Designing a minibinder for a cyclic nucleotide-binding domain protein

The surface that the binder covers on its target, a cyclic nucleotide-binding domain protein from Bacteriovoracales, consists mostly of strands and loops. It mixes aromatic rings and valines with polar and acidic side chains. All structures and binding effects described here are computed, and none is measured.

Target sequence: MRKLENGNVLTLDKNTVDEISSHADVHTYPLQSNLYYEGQIPVVGYLLLEGHIQLLKNKKVKSVLSKGTLLGVHELMTNSPAQYSAQILPNTKVCFLDKSTILEFIHEHDTEDVGDLFKKLMIS

Starting binder, 73 residues: DELRRLNEDDPSAAMRLYVRLKSLLRQRRRGEPVDDAEMRRYLTVFRRLVPRSFPPNRPFYYEAIREAEAALQ

The two are predicted to dock like this:
């Protein structure tokens, strides 16, 4: 289930996505925007609910993320700079995940596989 | 606590205050005790930062301001 190939992202199943998003504010970006740039430390993680996010390095698209993908959490939790810029494509919906929400999720799922996957994101 | 460490010139400053303000609002909705003076202090700084923040996020920020103002009445 875990994918770390392109910027420490994790693709989640539908039930996990639904659980997380039910407790978070959903935000729609109507136009292309940059969520964060290479070298920045994200302030929130992002869960992609609809649409697409591109990961870029040196202005080249390296990956296109689809719904169910969690990004920025490793960097947020480890205070590390992002290795890729994250560019959100038009009409894309995300929810923001702060540190406390991520920690509560891990605590609630302490003995489950999904909880272990989130814990691995917290390792530098 | 976060106000002491805040660099208002940091491009991420508005998002940091947004996160804290939304956390306080969630606590209040759950019936947990929230220090209204603390919320007012965060709100004062946040109002100052939002007009200079990353434009695509400003609608979310203004919505949070309105929610906080309603909670403090």

The binder's first helix sets Met15, Arg16, Tyr18, Val19, Lys22 and Arg26 against the target. Loop residue Phe54 adds to the interface, as do Pro56, Asn57 and Phe60 in the third helix. Every mutation is in the binder, and each trial is built on and compared with the current lead, the best design so far.

Trial 1. What happens when Y18N and N57W are made together?

Result: Predicted affinity falls sharply. In the lead, Tyr18 hydrogen-bonds to target His27 and rests on Phe96, while Asn57 hydrogen-bonds to target Tyr29. The variant cannot be placed reliably, so its contacts are unknown. Losing a ring at one site or adding bulk at the other could be responsible.

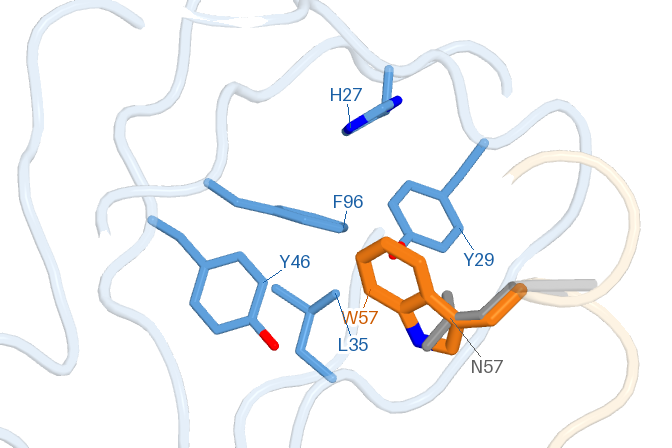
N57W, overlaid on the earlier pose near target His27, Tyr29 and Phe96, with the old side chain gray, the new one orange and target residues blue. Here and below, any dashes link polar atoms that lie close in one sampled model; only those that persist from model to model count as bonds in the text.

Trial 2. How does the first helix take R16P with R26F?

Result: The variant ranks far worse, with no dependable pose. Arg16 lay against target Val43, and Arg26 formed a salt bridge with target Asp98. Phenylalanine cannot make that bridge, and proline tends to break helices, a plausible further cost.

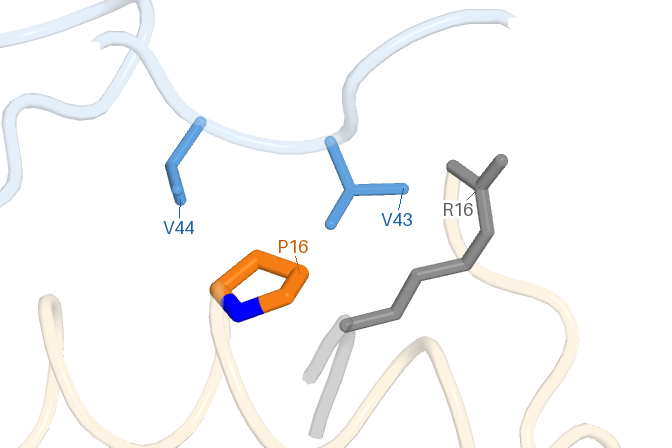
R16P beside target Val43 and Val44.

Trial 3. What comes of F54V and N57Y?

Result: The predicted effect is strongly negative, and the binder's position is again uncertain. Valine offers less surface than the Phe54 ring that touched target Ser33 and Asn34, and tyrosine may be too large to mimic Asn57's bond to target Tyr29.

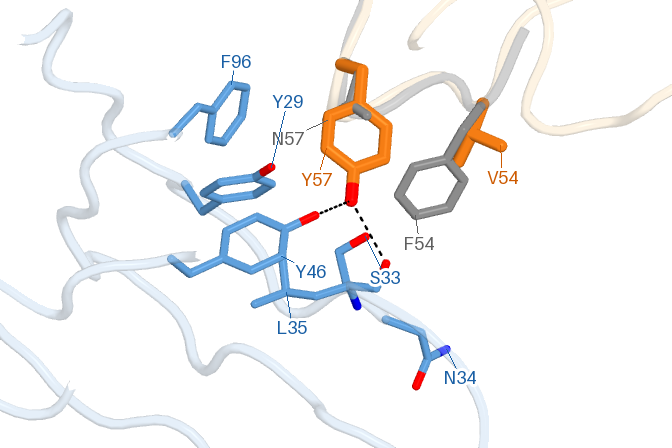
N57Y and F54V near target Tyr29, Ser33 and Asn34.

Trial 4. What does P56G do in the third helix?

Result: Predicted affinity rises greatly, and this becomes the current lead. Pro56 pressed against target Tyr29 and Ser33, whereas Gly56 hydrogen-bonds to Ser33 through its backbone. Removing the ring frees a backbone NH and may let the helix settle closer. Binder Asp10 and Ser12 gain hydrogen bonds to target Gln40, and binder Phe54 trades target Ser33 for Leu35.

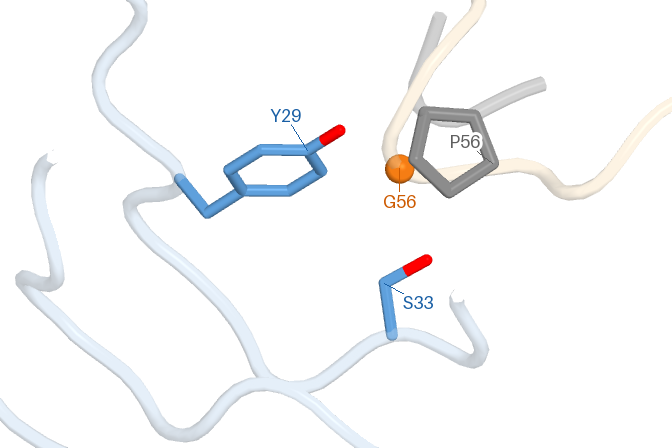
P56G beside target Tyr29 and Ser33.

Trial 5. How do R16K and F54E fare?

Result: By the model, this design is more likely to bind, and both mutations are carried forward. Lys16 touches target Val43 as arginine did. Phe54 lay along target Asn34 through Tyr37; Glu54 contacts Ser33 and Asn34 and hydrogen-bonds to the Asn34 backbone. A polar partner may suit this edge, though the mutations are not tested apart. Elsewhere, binder Tyr18 regains its bond to target His27 and binder Arg30 pairs with target Glu104, while the Gln40 bonds disappear.

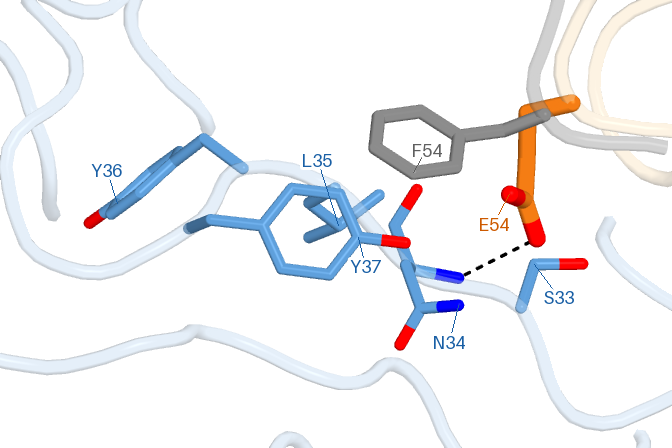
F54E along target Ser33 through Tyr37.

Trial 6. What follows from V19A, R26K and F60L?

Result: Predicted affinity is much lower. Val19 rested on target Asp98, which alanine hardly reaches. Lys26 leaves Asp98 for target Ser100, Thr101 and Glu104. Leu60 keeps target His27 and Phe96 but loses Tyr29, and binder Tyr18 slips off both its usual partners. The new polar contacts apparently cannot offset the thinner packing.

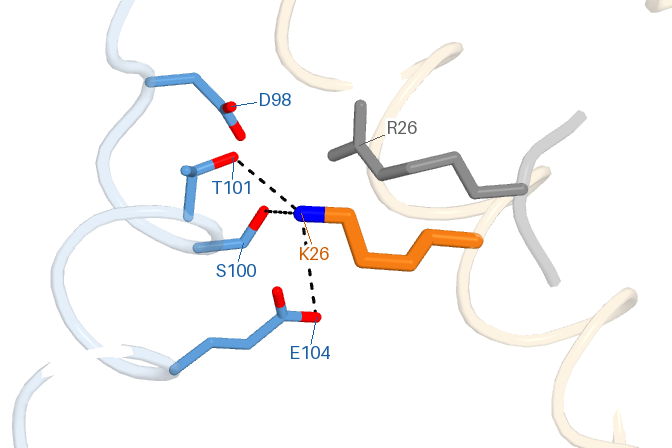
R26K among target Asp98, Ser100, Thr101 and Glu104.

Trial 7. What is the effect of R66G in the third helix?

Result: The ranking is about the same, and the lead stays. Neither arginine nor glycine holds a lasting contact with the target here.

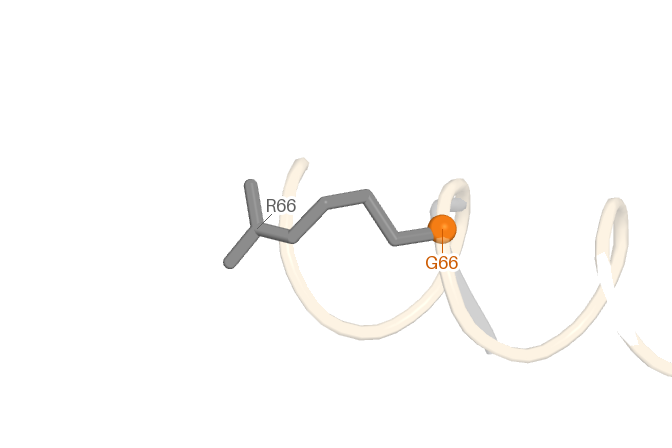
R66G, with no target residue close enough to draw.

Trial 8. And what of E38D in the second helix?

Result: The predicted effect is neutral, so the lead is kept. The side chain shortens but stays acidic, and neither version engages the target consistently.

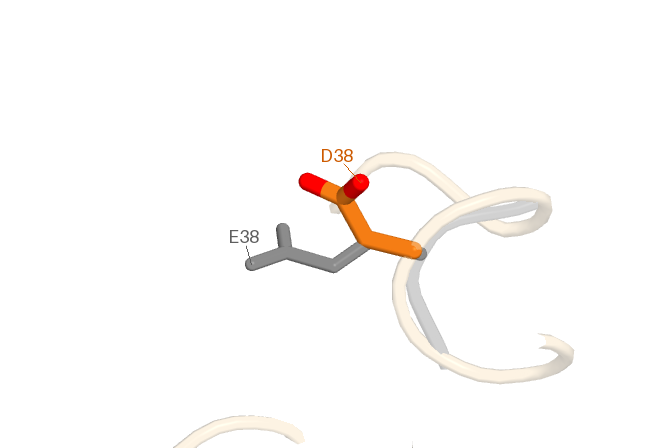
E38D, with no target residue near enough to show.

Trial 9. How does E54W perform alongside N57K?

Result: Predicted affinity drops steeply. Trp54 lies on target Tyr37 and Gln40, giving up glutamate's hold on Asn34. Lys57 bonds to the backbone of target Leu35 instead of to Tyr29. Both original hydrogen bonds are gone, and their replacements seem a poor exchange.

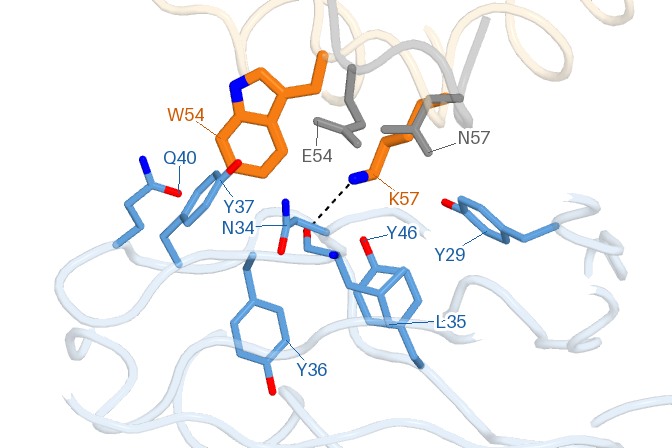
E54W and N57K near target Tyr29, Leu35, Tyr37 and Gln40.

Trial 10. What happens with Y18L and F60E?

Result: The design is far less likely to bind, by the model, and has no trustworthy pose. Tyr18 and Phe60 both contacted target His27 and Phe96. Leucine cannot hydrogen-bond through its side chain, and glutamate would bring a charge onto an aromatic patch, probably at a price.

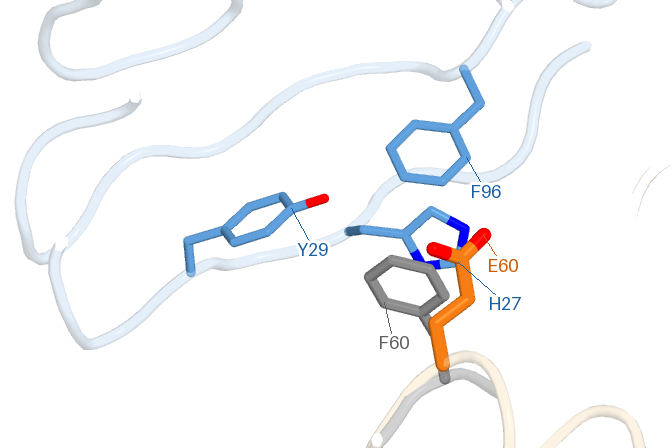
F60E, overlaid on the earlier pose near target His27, Tyr29 and Phe96.

Trial 11. What does V19E do on its own?

Result: Predicted affinity falls. Val19 sat against target Asp98; Glu19 touches target Val44 but puts a negative charge close to that aspartate. Repulsion is the likely explanation. Binder Arg30 also loses its bridge to target Glu104.

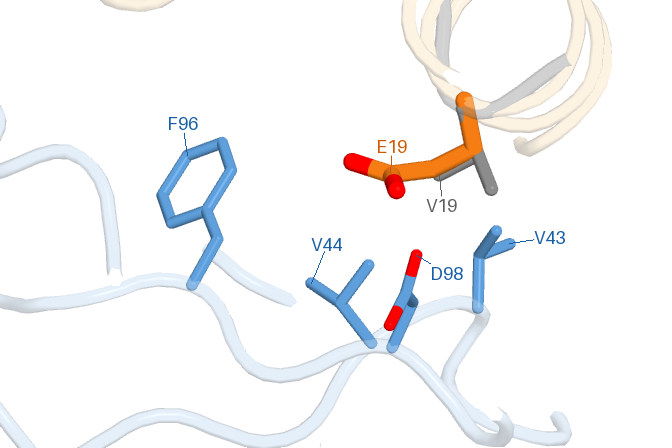
V19E near target Val43, Val44, Phe96 and Asp98.

Trial 12. How does the pair M15L and R26N compare?

Result: Predicted affinity is essentially unchanged, and the lead stands. Leu15 covers target Val43 and Phe96 as methionine did. Asn26 loses the salt bridge to target Asp98, and the bridges from binder Lys22 to target Asp25 and binder Arg30 to target Glu104 vanish too. These charge pairs appear to contribute little.

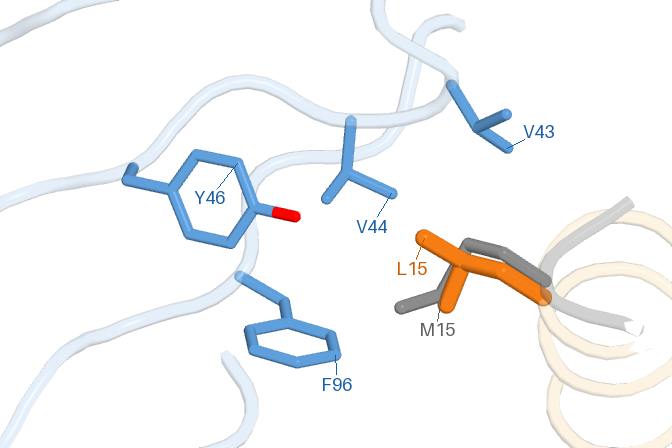
M15L near target Val43, Val44 and Phe96.

Trial 13. What do M15G, R26D and R30Y do together?

Result: The variant ranks worse and adopts a different pose. Gly15 only grazes target Val43 and leaves Phe96. Asp26 bonds to target Ser33 in place of arginine's bridge to Asp98, and Tyr30 lies on target Pro30 and Leu31, no longer paired with Glu104. Lost hydrophobic cover or an acid facing Asp98 could drive the shift.

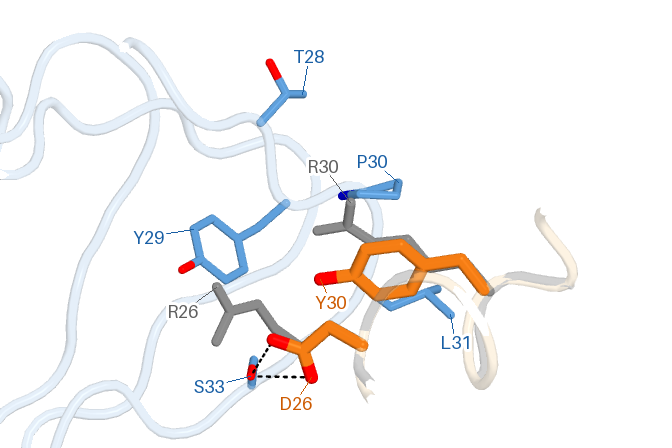
R30Y and R26D near target Pro30, Leu31 and Ser33, with the old binder overlaid on the new pose.

Trial 14. What is the outcome of K16E with E54Q?

Result: The predicted effect is negative. Glu16 still touches target Val43, while Gln54 moves from target Ser33 and Asn34 to Tyr37, making a hydrogen bond there. Losing the Asn34 backbone bond may matter, but so may the charge reversal at binder position 16.

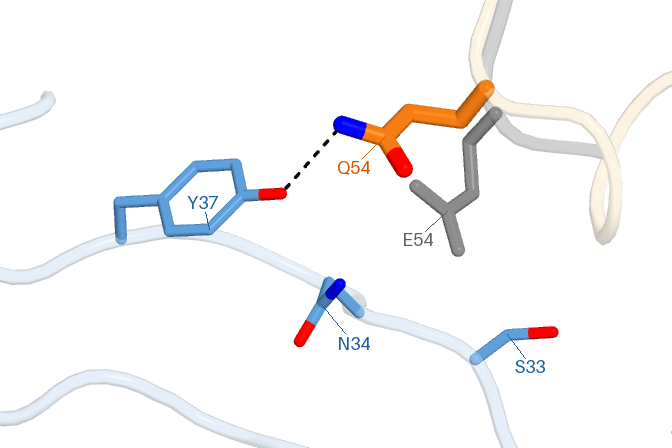
E54Q near target Ser33, Asn34 and Tyr37.

Trial 15. How do G56A and F60L affect the third helix?

Result: Predicted affinity is far lower. Gly56, only lightly in touch with the target in this lead, becomes an alanine that rests on target Tyr29 and makes a backbone bond to His27. Leu60 again loses Tyr29, and binder Tyr18 again leaves target His27 and Phe96. That repetition casts suspicion on leucine, though it is never tested alone.

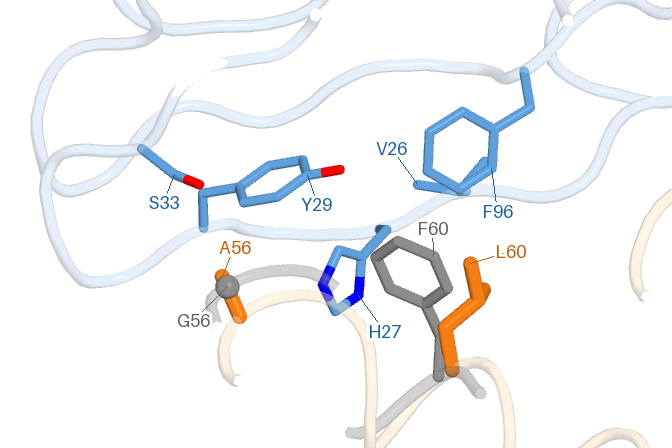
F60L and G56A near target His27, Tyr29, Ser33 and Phe96.

Trial 16. What does R30M change?

Result: The variant ranks about level with the lead, which is retained. Methionine gives up the salt bridge to target Glu104 and finds no regular partner, so this bridge looks dispensable.

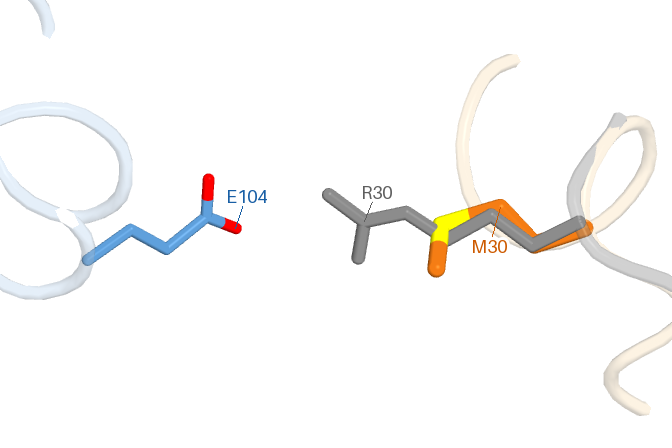
R30M near target Glu104.

Trial 17. How does Y18F combine with E54Y?

Result: Predicted affinity falls a long way. Phe18 still contacts target His27 and Phe96 but lacks the hydroxyl that bonded to His27. Tyr54 leaves target Asn34 to lie on Tyr37 and bond to Gln40, much as tryptophan moved. Either lost hydrogen bond could account for the drop.

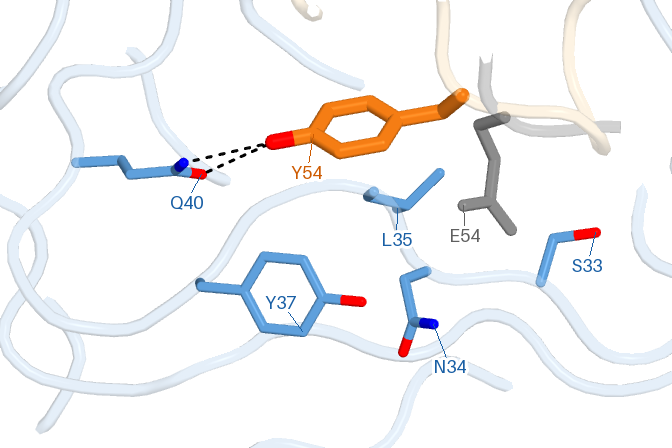
E54Y near target Asn34, Tyr37 and Gln40.

Trial 18. What comes of R29K, F60I and Y62R?

Result: Predicted affinity is higher, and all three enter the current lead. Binder positions 29 and 62 have no persistent target contact before or after. Ile60 keeps all of phenylalanine's partners, target His27, Tyr29 and Phe96. Binder Met15 adds target Val44, and binder Glu54 gains a bond to target Tyr37 while leaving Ser33; the Glu104 bridge is lost. Isoleucine may fit the patch well, but the gain belongs to the trio.

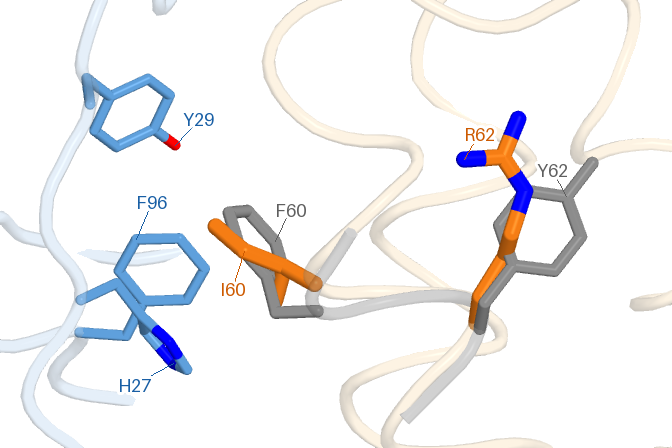
F60I and Y62R, with target His27, Tyr29 and Phe96.

Trial 19. What happens with E54R, G56S and N57F?

Result: The design ranks much worse. Arg54 bonds to the backbone of target Asn34 and Leu35 but loses glutamate's bonds to the Asn34 and Tyr37 side chains. Ser56 lacks glycine's backbone bond to target Ser33. Phe57 lies on target Leu35 and Phe96, dropping the bond to Tyr29. Extra packing apparently does not replace this polar network.

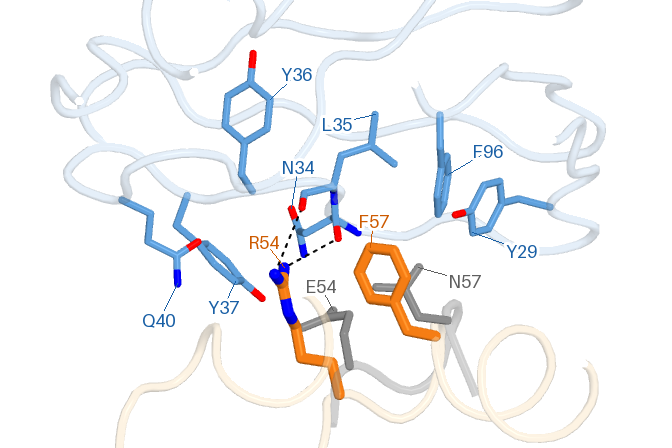
E54R and N57F near target Tyr29, Asn34, Leu35, Tyr37 and Phe96.

The best design overall comes from trial 18 and carries R16K, R29K, F54E, P56G, F60I and Y62R. It ranks far better than the start, with a confidently predicted interface.

Final sequence: DELRRLNEDDPSAAMKLYVRLKSLLRQRKRGEPVDDAEMRRYLTVFRRLVPRSEPGNRPIYREAIREAEAALQ

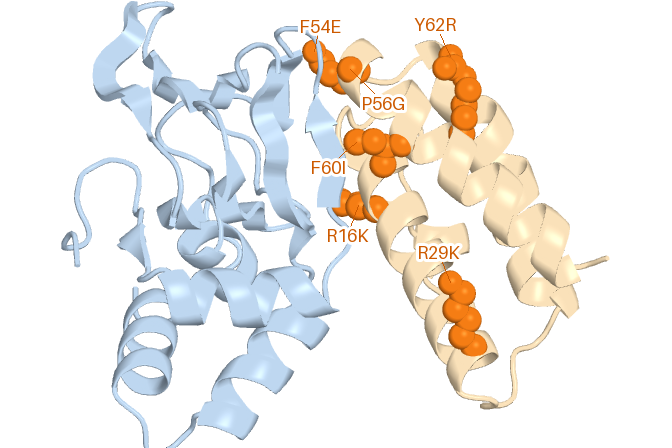
The final complex, with the target pale blue, the binder pale orange and side chains that differ from the start as orange spheres.

The predictions favor a binder that covers the target's His27, Tyr29 and Phe96 and the neighboring Val43 and Val44. That means tyrosine at binder position 18, able both to pack and to hydrogen-bond, isoleucine or phenylalanine at 60, and methionine or leucine at 15. Along the target's polar edge, they favor glycine at binder position 56, the clearest single gain, with Glu54 bonding to target Asn34 and Asn57 to target Tyr29. Uncharged valine suits position 19, beside target Asp98. The salt bridges from binder positions 22, 26 and 30 appear optional.

The predictions argue against an acid at binder position 19 and proline at 56. On weaker evidence, from combined mutations, they also disfavor bulky replacements for Glu54 or Asn57, leucine or glutamate at 60, any tested substitute for Tyr18, glycine at 15 and proline at 16.